# Recognizing a helix and its adjoining loop on a core-binding domain

A binder approaching the end of a helix meets exposed backbone groups that must give up their water, often beside side chains of very different character. This site, on a bacterial core-binding (CB) domain-containing protein, mixes small, aromatic and charged residues across a helix and the following loop. The problem is to match both its shape and its polarity with an antibody Fv.

Target sequence: MSALLRTKFTNHMTLRGFSPKTKEAYIGTVARLAGYFHKSPDRLSNDQIQAYLLHLINERKLAWSSVNVVFSGLRCFYSNVLKWDKTLFHIPPRSGQKKLPKLLSLEQVHRKLKATAYKKIN

Starting Fv: VH: QVQLKESGPGLVQPSQTLSLTCTVSGFSLTDNGVNWVRQATGRGLEWMGGVTPGGRKHYNSALKSRLTITRDTSKSQVFLKMHSLQSEDTATYYCARDLFDVDTEIFYMDAWGQGTTVTVSS VL: DIQMTQSPASLSASLGETVTIECRASEDIDNDLAWYQQKPGKSPQLLIYNADKLETGVPSRFSGSGSGTQYSLKINSLQSEDVASYFCQHSDYDSTTFGGGTKLELK

Here is the predicted structure of the unmutated complex.
């Protein structure tokens, strides 16, 4: 992330009253996304960001709360710093006791609209 | 323990295609990238190209027209193919782990393979 | 592309001496610079990243400094195991560039 983008993001979060820990976490989230593609975050697409979130879920197997921190930080950055009119990347809702069938959910989610099937998990 | 190992033919004729394999262990190709670097005898290091954790490929502009990097993440392998070999392509070929430091947002190579020597002679 | 100019190309020094190797970038690289050591017959190894940060396991007699376009690698109290070639490296999102190298030998 460029020094300009980092400064803009830090300043936005300061004006929102975010804690130092939240600011550090969100800065790190955007930096890790950029490193994942070796590409400046302002040049990434919704589909690339969605692929990163899927990587965290499927390959890194992060807990929902950890993925939600990443998701929240990325929405904050793309909406408020890069001024995207809308973000199209999503994560599943927080799961309860009931779960989607394993054979059906992941393949269909990847093919249709990556965020919609995850809402049913909560 | 992070390890990388290059393999391929040691002797190749001019105009042929070089095919090398980098086999990695101790990390996932979806977590860290891999670079290819070569060194002619008595010469410096030349970066050839690499593949990112997200699957993006990037190449030295001088080699891009004849160079292809691919990977198989399930086998922990990265492949290098370079067409139209000439005597100037005689070198030791290394693969190295491309590490991204989230705090500094820089890329560097923290682990290297032992190298494989390729001689291009008629 | 950014060019990295390394000097000197070769250097001879005695045990216990302090040596300095220079690396100059064609434009400001904002400390995006690493140093590598390559001992004879071996692969390169990372010494320093972000201009001045030592990699884990690197002896404290190695240090990096500089800013902007000018960077240095310093070896205090030269040891026999420090006989090697040394390379600086800059990387951006699109490419990676090495300096031409410095061959360090004992007198």
């Amino acid at each position: 992330m460029s020094a300009l983008l980092r400064t803009k993001f830090t300043n936005h979060m300061t004006l929102r009253g975010f804690s130092p820990k939240t600011k550090e976490a969100y800065i790190g989230t955007v930096a890790r996304l950029a490193g994942y593609f070796h590409k400046s975050p302002d040049r990434l697409s919704n589909d690339q960001i969605q692929a990163y979130l899927l990587h965290l879920i499927n390959e890194r197997k992060l807990a929902w709360s950890s993925v939600n921190v990443v998701f929240s930080g990325l929405r904050c950055f793309y909406s408020n710093v890069l001024k995207w009119d809308k973000t199209l990347f999503h994560i599943p809702p927080r799961s309860g006791q009931k779960k989607l069938p394993k054979l059906l959910s992941l393949e269909q989610v990847h093919r249709k609209l990556k965020a919609t099937a995850y809402k049913k998990i909560n | 323990q992070v390890q990388l190992k290059e393999s391929g033919p040691g002797l190749v004729q001019p105009s042929q295609t070089l095919s090398l394999t980098c086999t990695v262990s101790g990390f996932s190709l979806t977590d860290n990238g891999v670079n290819w670097v070569r060194q002619a005898t008595g010469r410096g290091l030349e970066w050839m190209g690499g593949v990112t954790p997200g699957g993006r490929k990037h190449y030295n502009s001088a080699l891009k027209s004849r160079l292809t990097i691919t990977r198989d993440t399930s086998k922990s392998q990265v492949f290098l193919k370079m067409h139209s070999l000439q005597s100037e392509d005689t070198a030791t070929y290394y693969c190295a782990r491309d590490l991204f430091d989230v705090d500094t947002e820089i890329f560097y190579m923290d682990a290297w393979g032992q190298g494989t020597t390729v001689t291009v002679s008629s | 592309d950014i060019q990295m100019t390394q000097s000197p190309a070769s250097l001879s020094a005695s045990l216990g001496e302090t040596v300095t190797i220079e690396c100059r970038a064609s434009e400001d690289i904002d400390n995006d610079l690493a140093w590598y050591q390559q001992k004879p017959g071996k692969s390169p190894q990372l010494l320093i990243y972000n201009a001045d940060k030592l990699e884990t396991g690197v002896p404290s007699r190695f240090s990096g400094s500089g800013s902007g376009t000018q960077y240095s690698l310093k070896i205090n109290s030269l040891q026999s195991e420090d006989v090697a070639s040394y390379f600086c490296q800059h990387s951006d999102y699109d490419s990676t560039t090495f300096g031409g190298g410095t061959k360090l030998e004992l007198k």

All structures and binding outcomes here are computed predictions, with no experiment behind them. Numbering is sequential along each chain, without an antibody numbering scheme, and binder residues are marked heavy or light. Each step applies script-chosen mutations to the template, the best design so far.

## CDR-L3 and CDR-H2 around the helix end

Step 1 introduces light Y93L, and the predicted affinity trails that of the template by a wide margin. The tyrosine lies against target A34, H38, K39 and S40, hydrogen-bonds to the backbone of target M1, and bonds through its own backbone to target H38. With leucine, no reliable binding geometry emerges. Leucine has neither the flat ring nor the hydroxyl, so it probably cannot bridge the target's loop and N-terminus.

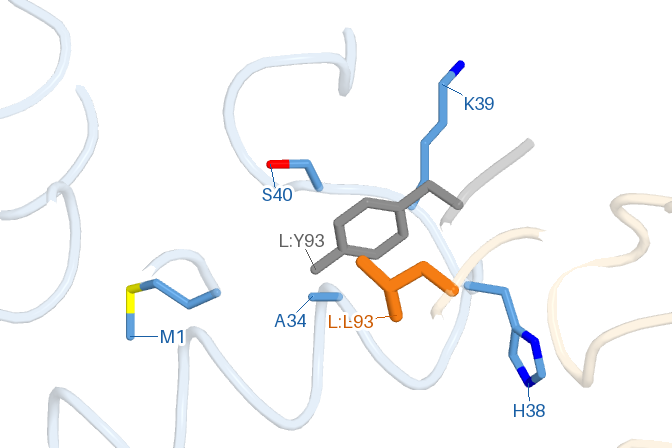
Light Y93L beside target M1, A34 and H38 to S40, with the old side chain gray, the new one orange and target residues blue. Each close-up shows one of several predicted models, with close polar atoms joined by dashes; the discussion ignores those that don't recur across predictions.

Step 2 evaluates heavy P53M, heavy F107L and light D94E. This binder is predicted to bind far more weakly than the template. Beforehand, heavy P53 rests on target Y36, heavy F107 covers target G35 and H38, and light D94 grazes target R43. The variant cannot be placed with confidence, and the loss cannot be assigned to any one mutation.

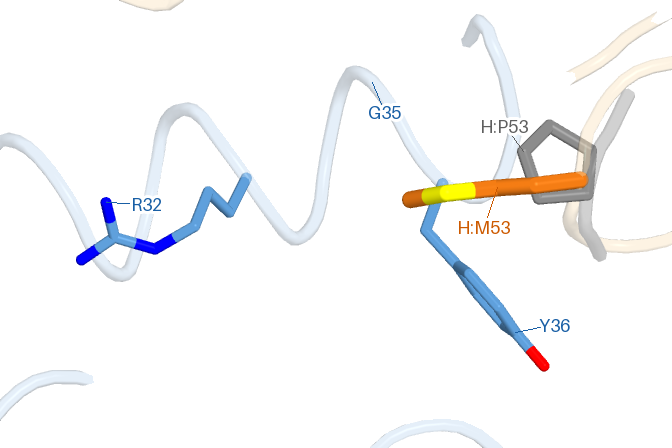
Heavy P53M, laid onto the template's pose, near target R32, G35 and Y36.

In step 3, the model suggests that heavy T52I, G54T and D98Y leave affinity much lower than before. In the template, heavy T52 and G54 both hydrogen-bond to the backbone of target Y36, while heavy D98 just reaches target H38. Every replacement adds bulk, so crowding is plausible, but the variant has no dependable structure to show it.

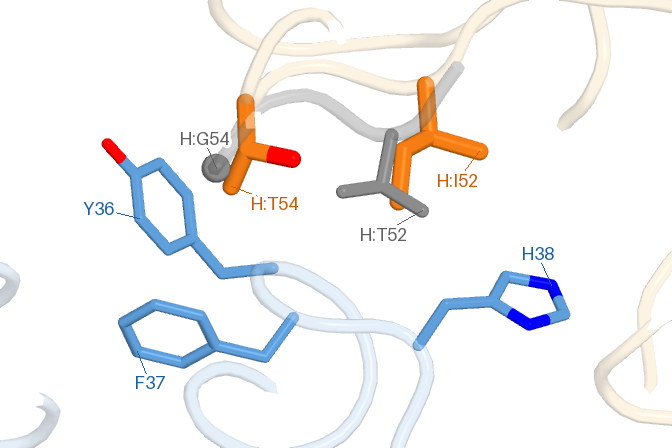
Heavy T52I and G54T beside target Y36, F37 and H38.

Step 4 brings heavy T52S, probably far tighter than the template in the prediction. Like threonine, serine hydrogen-bonds to the backbone of target Y36 and touches target F37 and H38. The gains appear nearby, where heavy R56 now leans on target F37 and heavy D98 hydrogen-bonds to target H38. Removing threonine's methyl group may let these neighbours settle closer. This variant becomes the template.

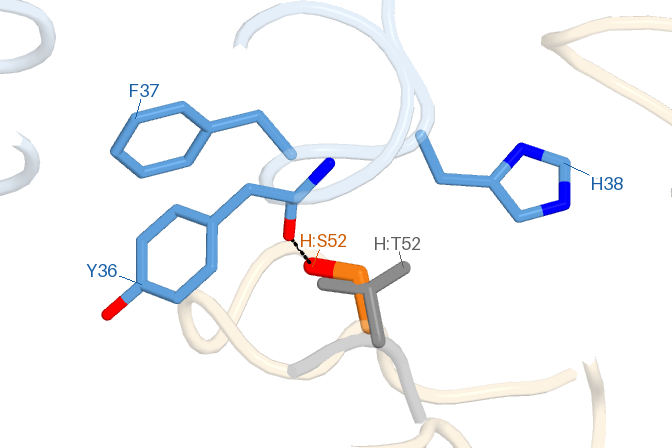
Heavy T52S beside target Y36, F37 and H38.

In step 5, the computed affinity conferred by heavy S52T, light D92T and light Y93T falls far below the template's. Light D92 has only a marginal contact with target H38 to lose, but the other mutations undo the preceding gain and remove the bridging tyrosine. Either could contribute, and no trustworthy complex is obtained.

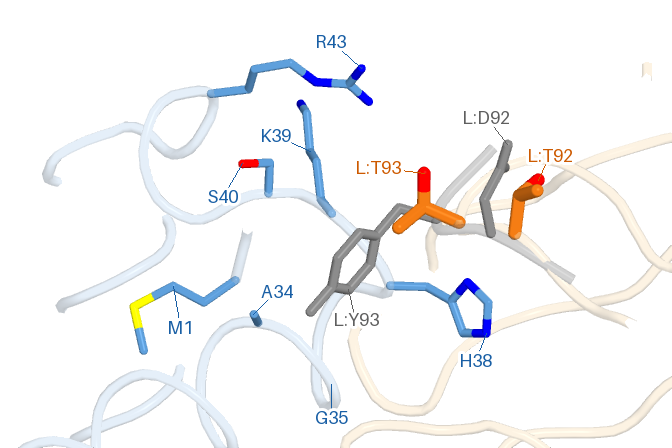
Light Y93T and D92T near target M1, A34, H38, K39 and S40.

Step 6 tests light Y93D alone, and this binder is expected to bind far more weakly than the template. Its placement is again uncertain. A carboxylate might seem suited to a loop bearing target K39 and R43, but aspartate is short and costly to desolvate. Like leucine, it probably cannot replace the ring's broad contact or reach target M1.

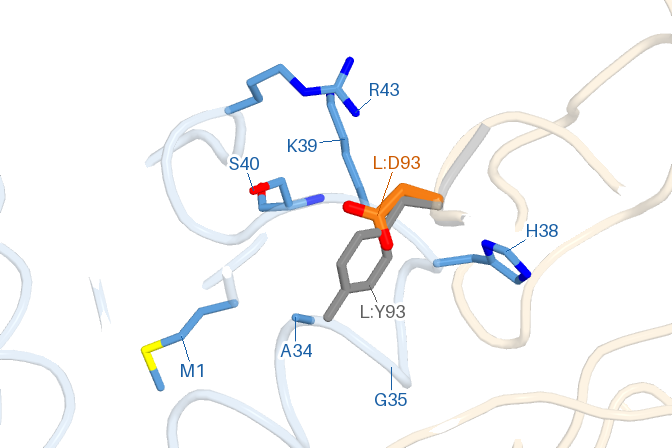
Light Y93D, laid onto the template's pose, near target M1, H38, K39 and R43.

## The heavy-chain loops beside target F37 and H38

For step 7, the model suggests that heavy F107S leaves affinity far lower than before. The phenyl ring lies over target G35 and H38, where glycine's lack of a side chain lets a flat group approach the helix closely. The serine variant docks differently, with heavy S107 hydrogen-bonded to target K21. That bond belongs to another arrangement and evidently does not compensate.

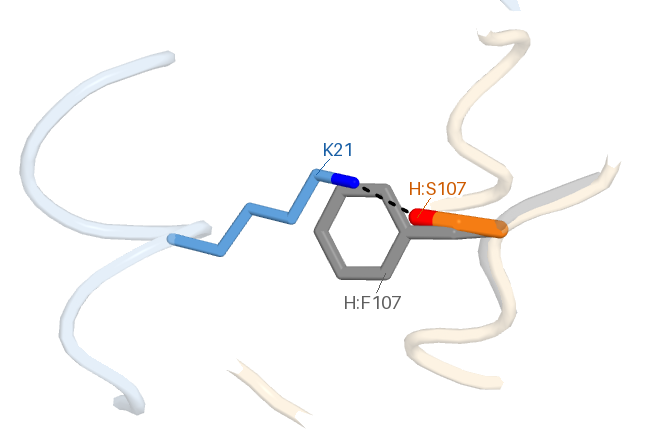
Heavy F107S and target K21, with the template laid onto the variant's pose.

Step 8 makes heavy R56N, modelled as probably tighter than the template. Arginine stretches along target F37, H38 and K39 and bonds to the H38 backbone, but it also brings a positive charge close to target R43. Asparagine touches target F37 and hydrogen-bonds to its backbone. Relief of repulsion, with a backbone bond still in place, may outweigh the smaller contact surface. The mutation is carried forward.

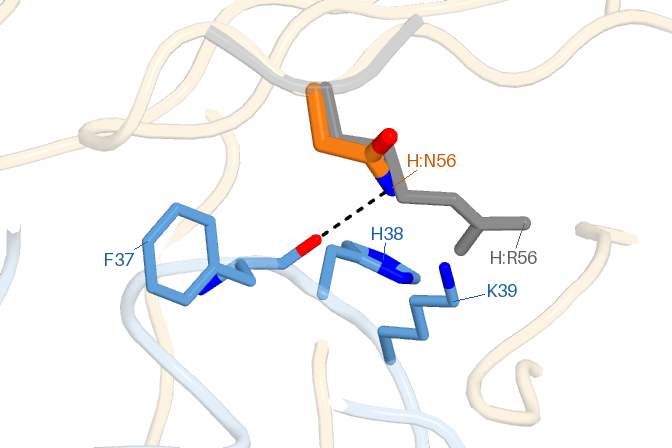
Heavy R56N beside target F37, H38 and K39.

In step 9, the predicted affinity conferred by heavy L99E roughly equals that of the template. Neither side chain makes a lasting contact with the target, which may explain why so different a chemistry matters so little. The template keeps its leucine.

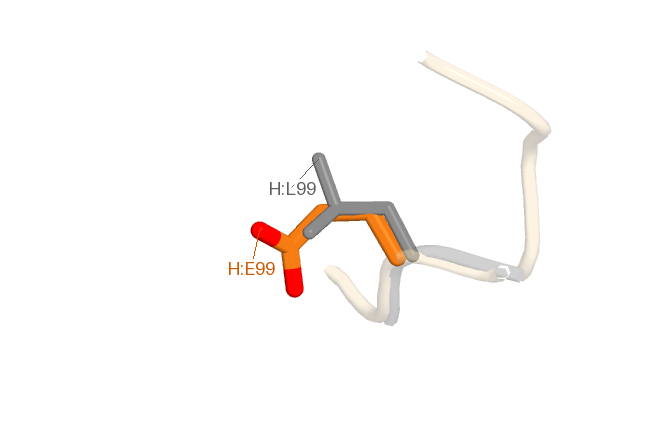
Heavy L99E, with no target residue close enough to be drawn.

Step 10 evaluates heavy S52L, heavy F107N and light D94H. This binder is computed to bind far more weakly than the template, and its position on the target is unresolved. The mutations enlarge the serine beside target F37, remove the ring over target G35, and take away the carboxylate of light D94, which in this template forms a salt bridge with target R43. Their separate costs are unknown.

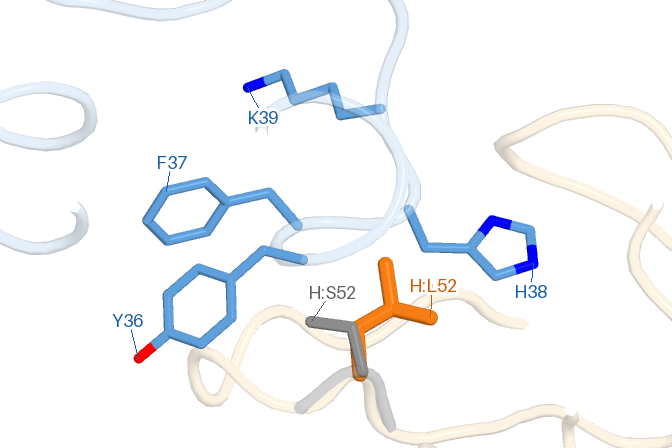
Heavy S52L, laid onto the template's pose, beside target Y36 to K39.

## CDR-H3 along the helix face and N-terminus

In step 11, the model suggests that heavy G54A, L99E and F100Y leave affinity higher than before. Heavy A54 keeps the backbone-to-backbone bond with target Y36 and adds nonpolar contact with target Y36 and F37. Heavy Y100 stays against target A31 and G35 while gaining a hydrogen bond to the A31 backbone. Heavy E99 still has no steady partner, and heavy N56 loses its packing against target F37.

Since heavy L99E alone changes little, the added methyl and hydroxyl are the likelier sources of the gain, though neither is tested separately. All three mutations enter the template.

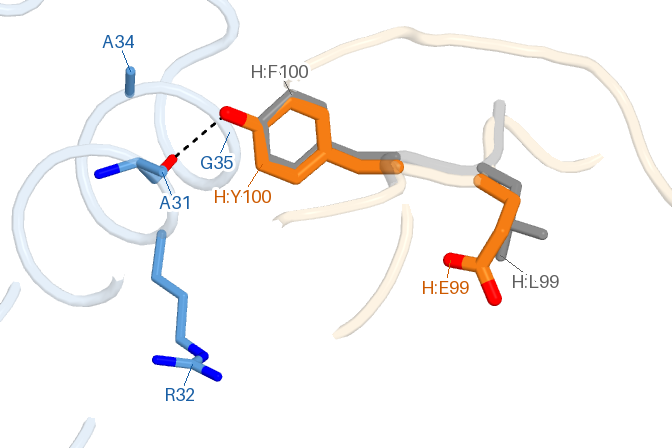
Heavy F100Y and L99E, shown with target A31, R32, A34 and G35.

Step 12 brings heavy E105Y, predicted to be probably looser than the template. Glutamate forms a salt bridge with target R6, hydrogen-bonds to the backbone of target M1, and touches target M1 and A31. Tyrosine lies against target R6, I27 and A31 but makes neither polar link. Charge pairing appears to be worth more here than aromatic surface, and glutamate stays.

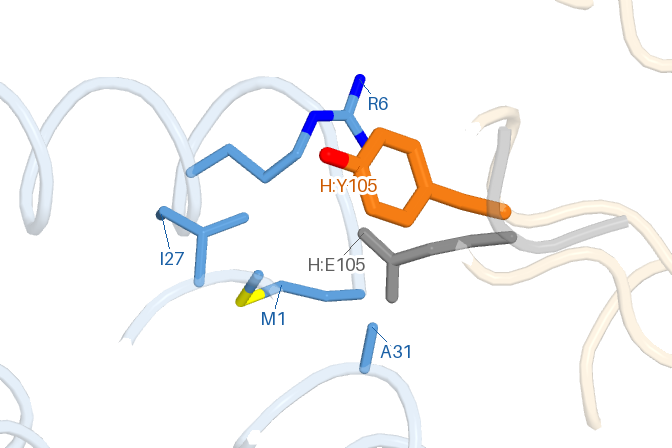
Heavy E105Y beside target M1, R6, I27 and A31.

In step 13, the modelled affinity conferred by heavy F107N lags far behind the template's. Asparagine loses the contact with target G35 and only brushes target H38, while heavy H58 loses its hydrogen bond to that histidine. Together with the serine result, this suggests that the phenyl ring both covers the helix and supports the contacts around target H38.

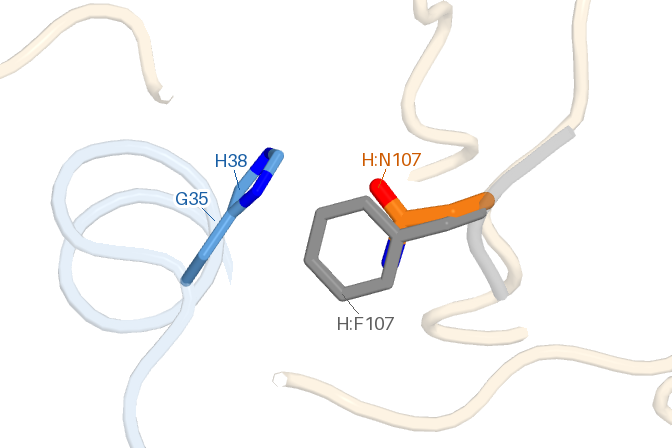
Heavy F107N beside target G35 and H38.

Step 14 tests heavy Y100H, D103R and E105H, giving a binder expected to bind far more weakly than the template. Heavy H100 loses the bond to target A31 and merely skims the helix. Heavy H105 keeps the backbone bond to target M1 but gives up the salt bridge with target R6, near which heavy R103 now places a positive charge. New contacts, a salt bridge from light D30 to target R6 and packing of light Y93 against target M1, do not offset the combined change.

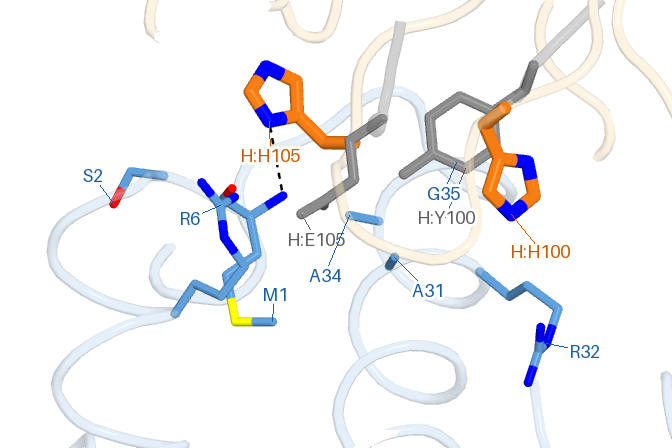
Heavy E105H and Y100H near target M1, R6, A31, R32 and G35.

## CDR-H2 at the backbone of target Y36

For step 15, the model suggests that heavy S52A leaves affinity about where it was. Alanine gives up the hydrogen bond to target Y36 and the contact with target H38. It still touches target F37, against which heavy N56 packs again. Threonine makes the hydrogen bond yet fares worse than serine, so small size seems to matter more than the hydroxyl. The template keeps serine.

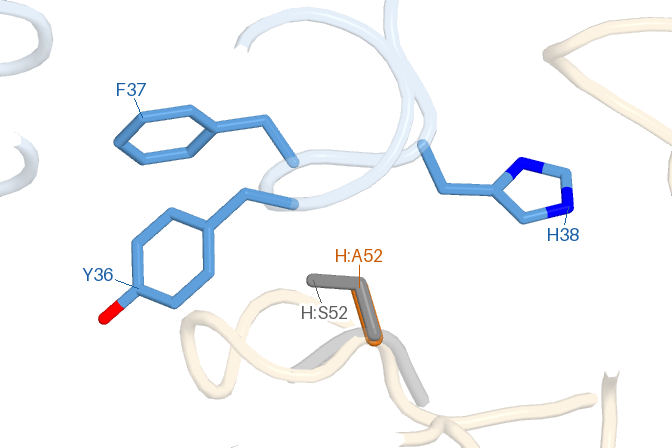
Heavy S52A beside target Y36, F37 and H38.

## The interface as a whole

The best design is the template from step 11, carrying heavy T52S, G54A, R56N, L99E and F100Y with an unchanged light chain. It is predicted to bind far better than the starting Fv, and its interface is modelled with confidence.

Final Fv: VH: QVQLKESGPGLVQPSQTLSLTCTVSGFSLTDNGVNWVRQATGRGLEWMGGVSPAGNKHYNSALKSRLTITRDTSKSQVFLKMHSLQSEDTATYYCARDEYDVDTEIFYMDAWGQGTTVTVSS VL: DIQMTQSPASLSASLGETVTIECRASEDIDNDLAWYQQKPGKSPQLLIYNADKLETGVPSRFSGSGSGTQYSLKINSLQSEDVASYFCQHSDYDSTTFGGGTKLELK

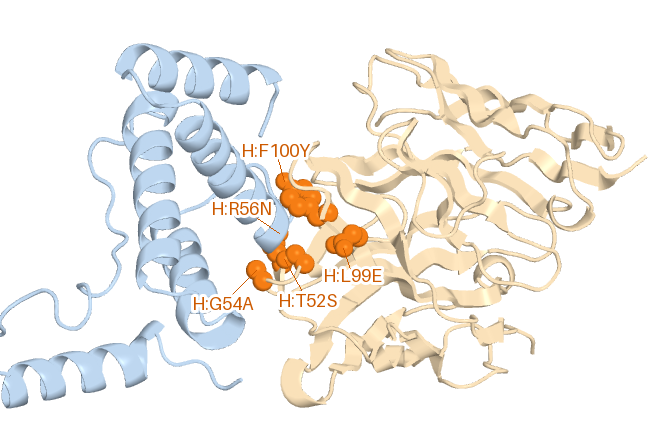
The final complex, with the target pale blue, the binder pale orange and side chains that differ from the start as orange spheres.

The predictions favor aromatic side chains around target H38: tyrosine at light 93, linking the loop to the N-terminus, and phenylalanine at heavy 107, covering target G35. Along the helix they favor tyrosine at heavy 100 together with alanine at heavy 54, although the evidence for these is joint. Heavy 52 is best kept as small as serine or alanine, while heavy 99 accepts leucine or glutamate.

Around the target's arginines, the predictions favor glutamate at heavy 105 opposite R6 and neutral asparagine at heavy 56 in place of a like charge near R43. Light D94 also pairs with target R43, though it is never varied alone. The changes to avoid are smaller, nonaromatic residues at light 93 or heavy 107, added bulk at heavy 52, loss of the heavy 105 carboxylate and, probably, positive charge beside target R6 or R43.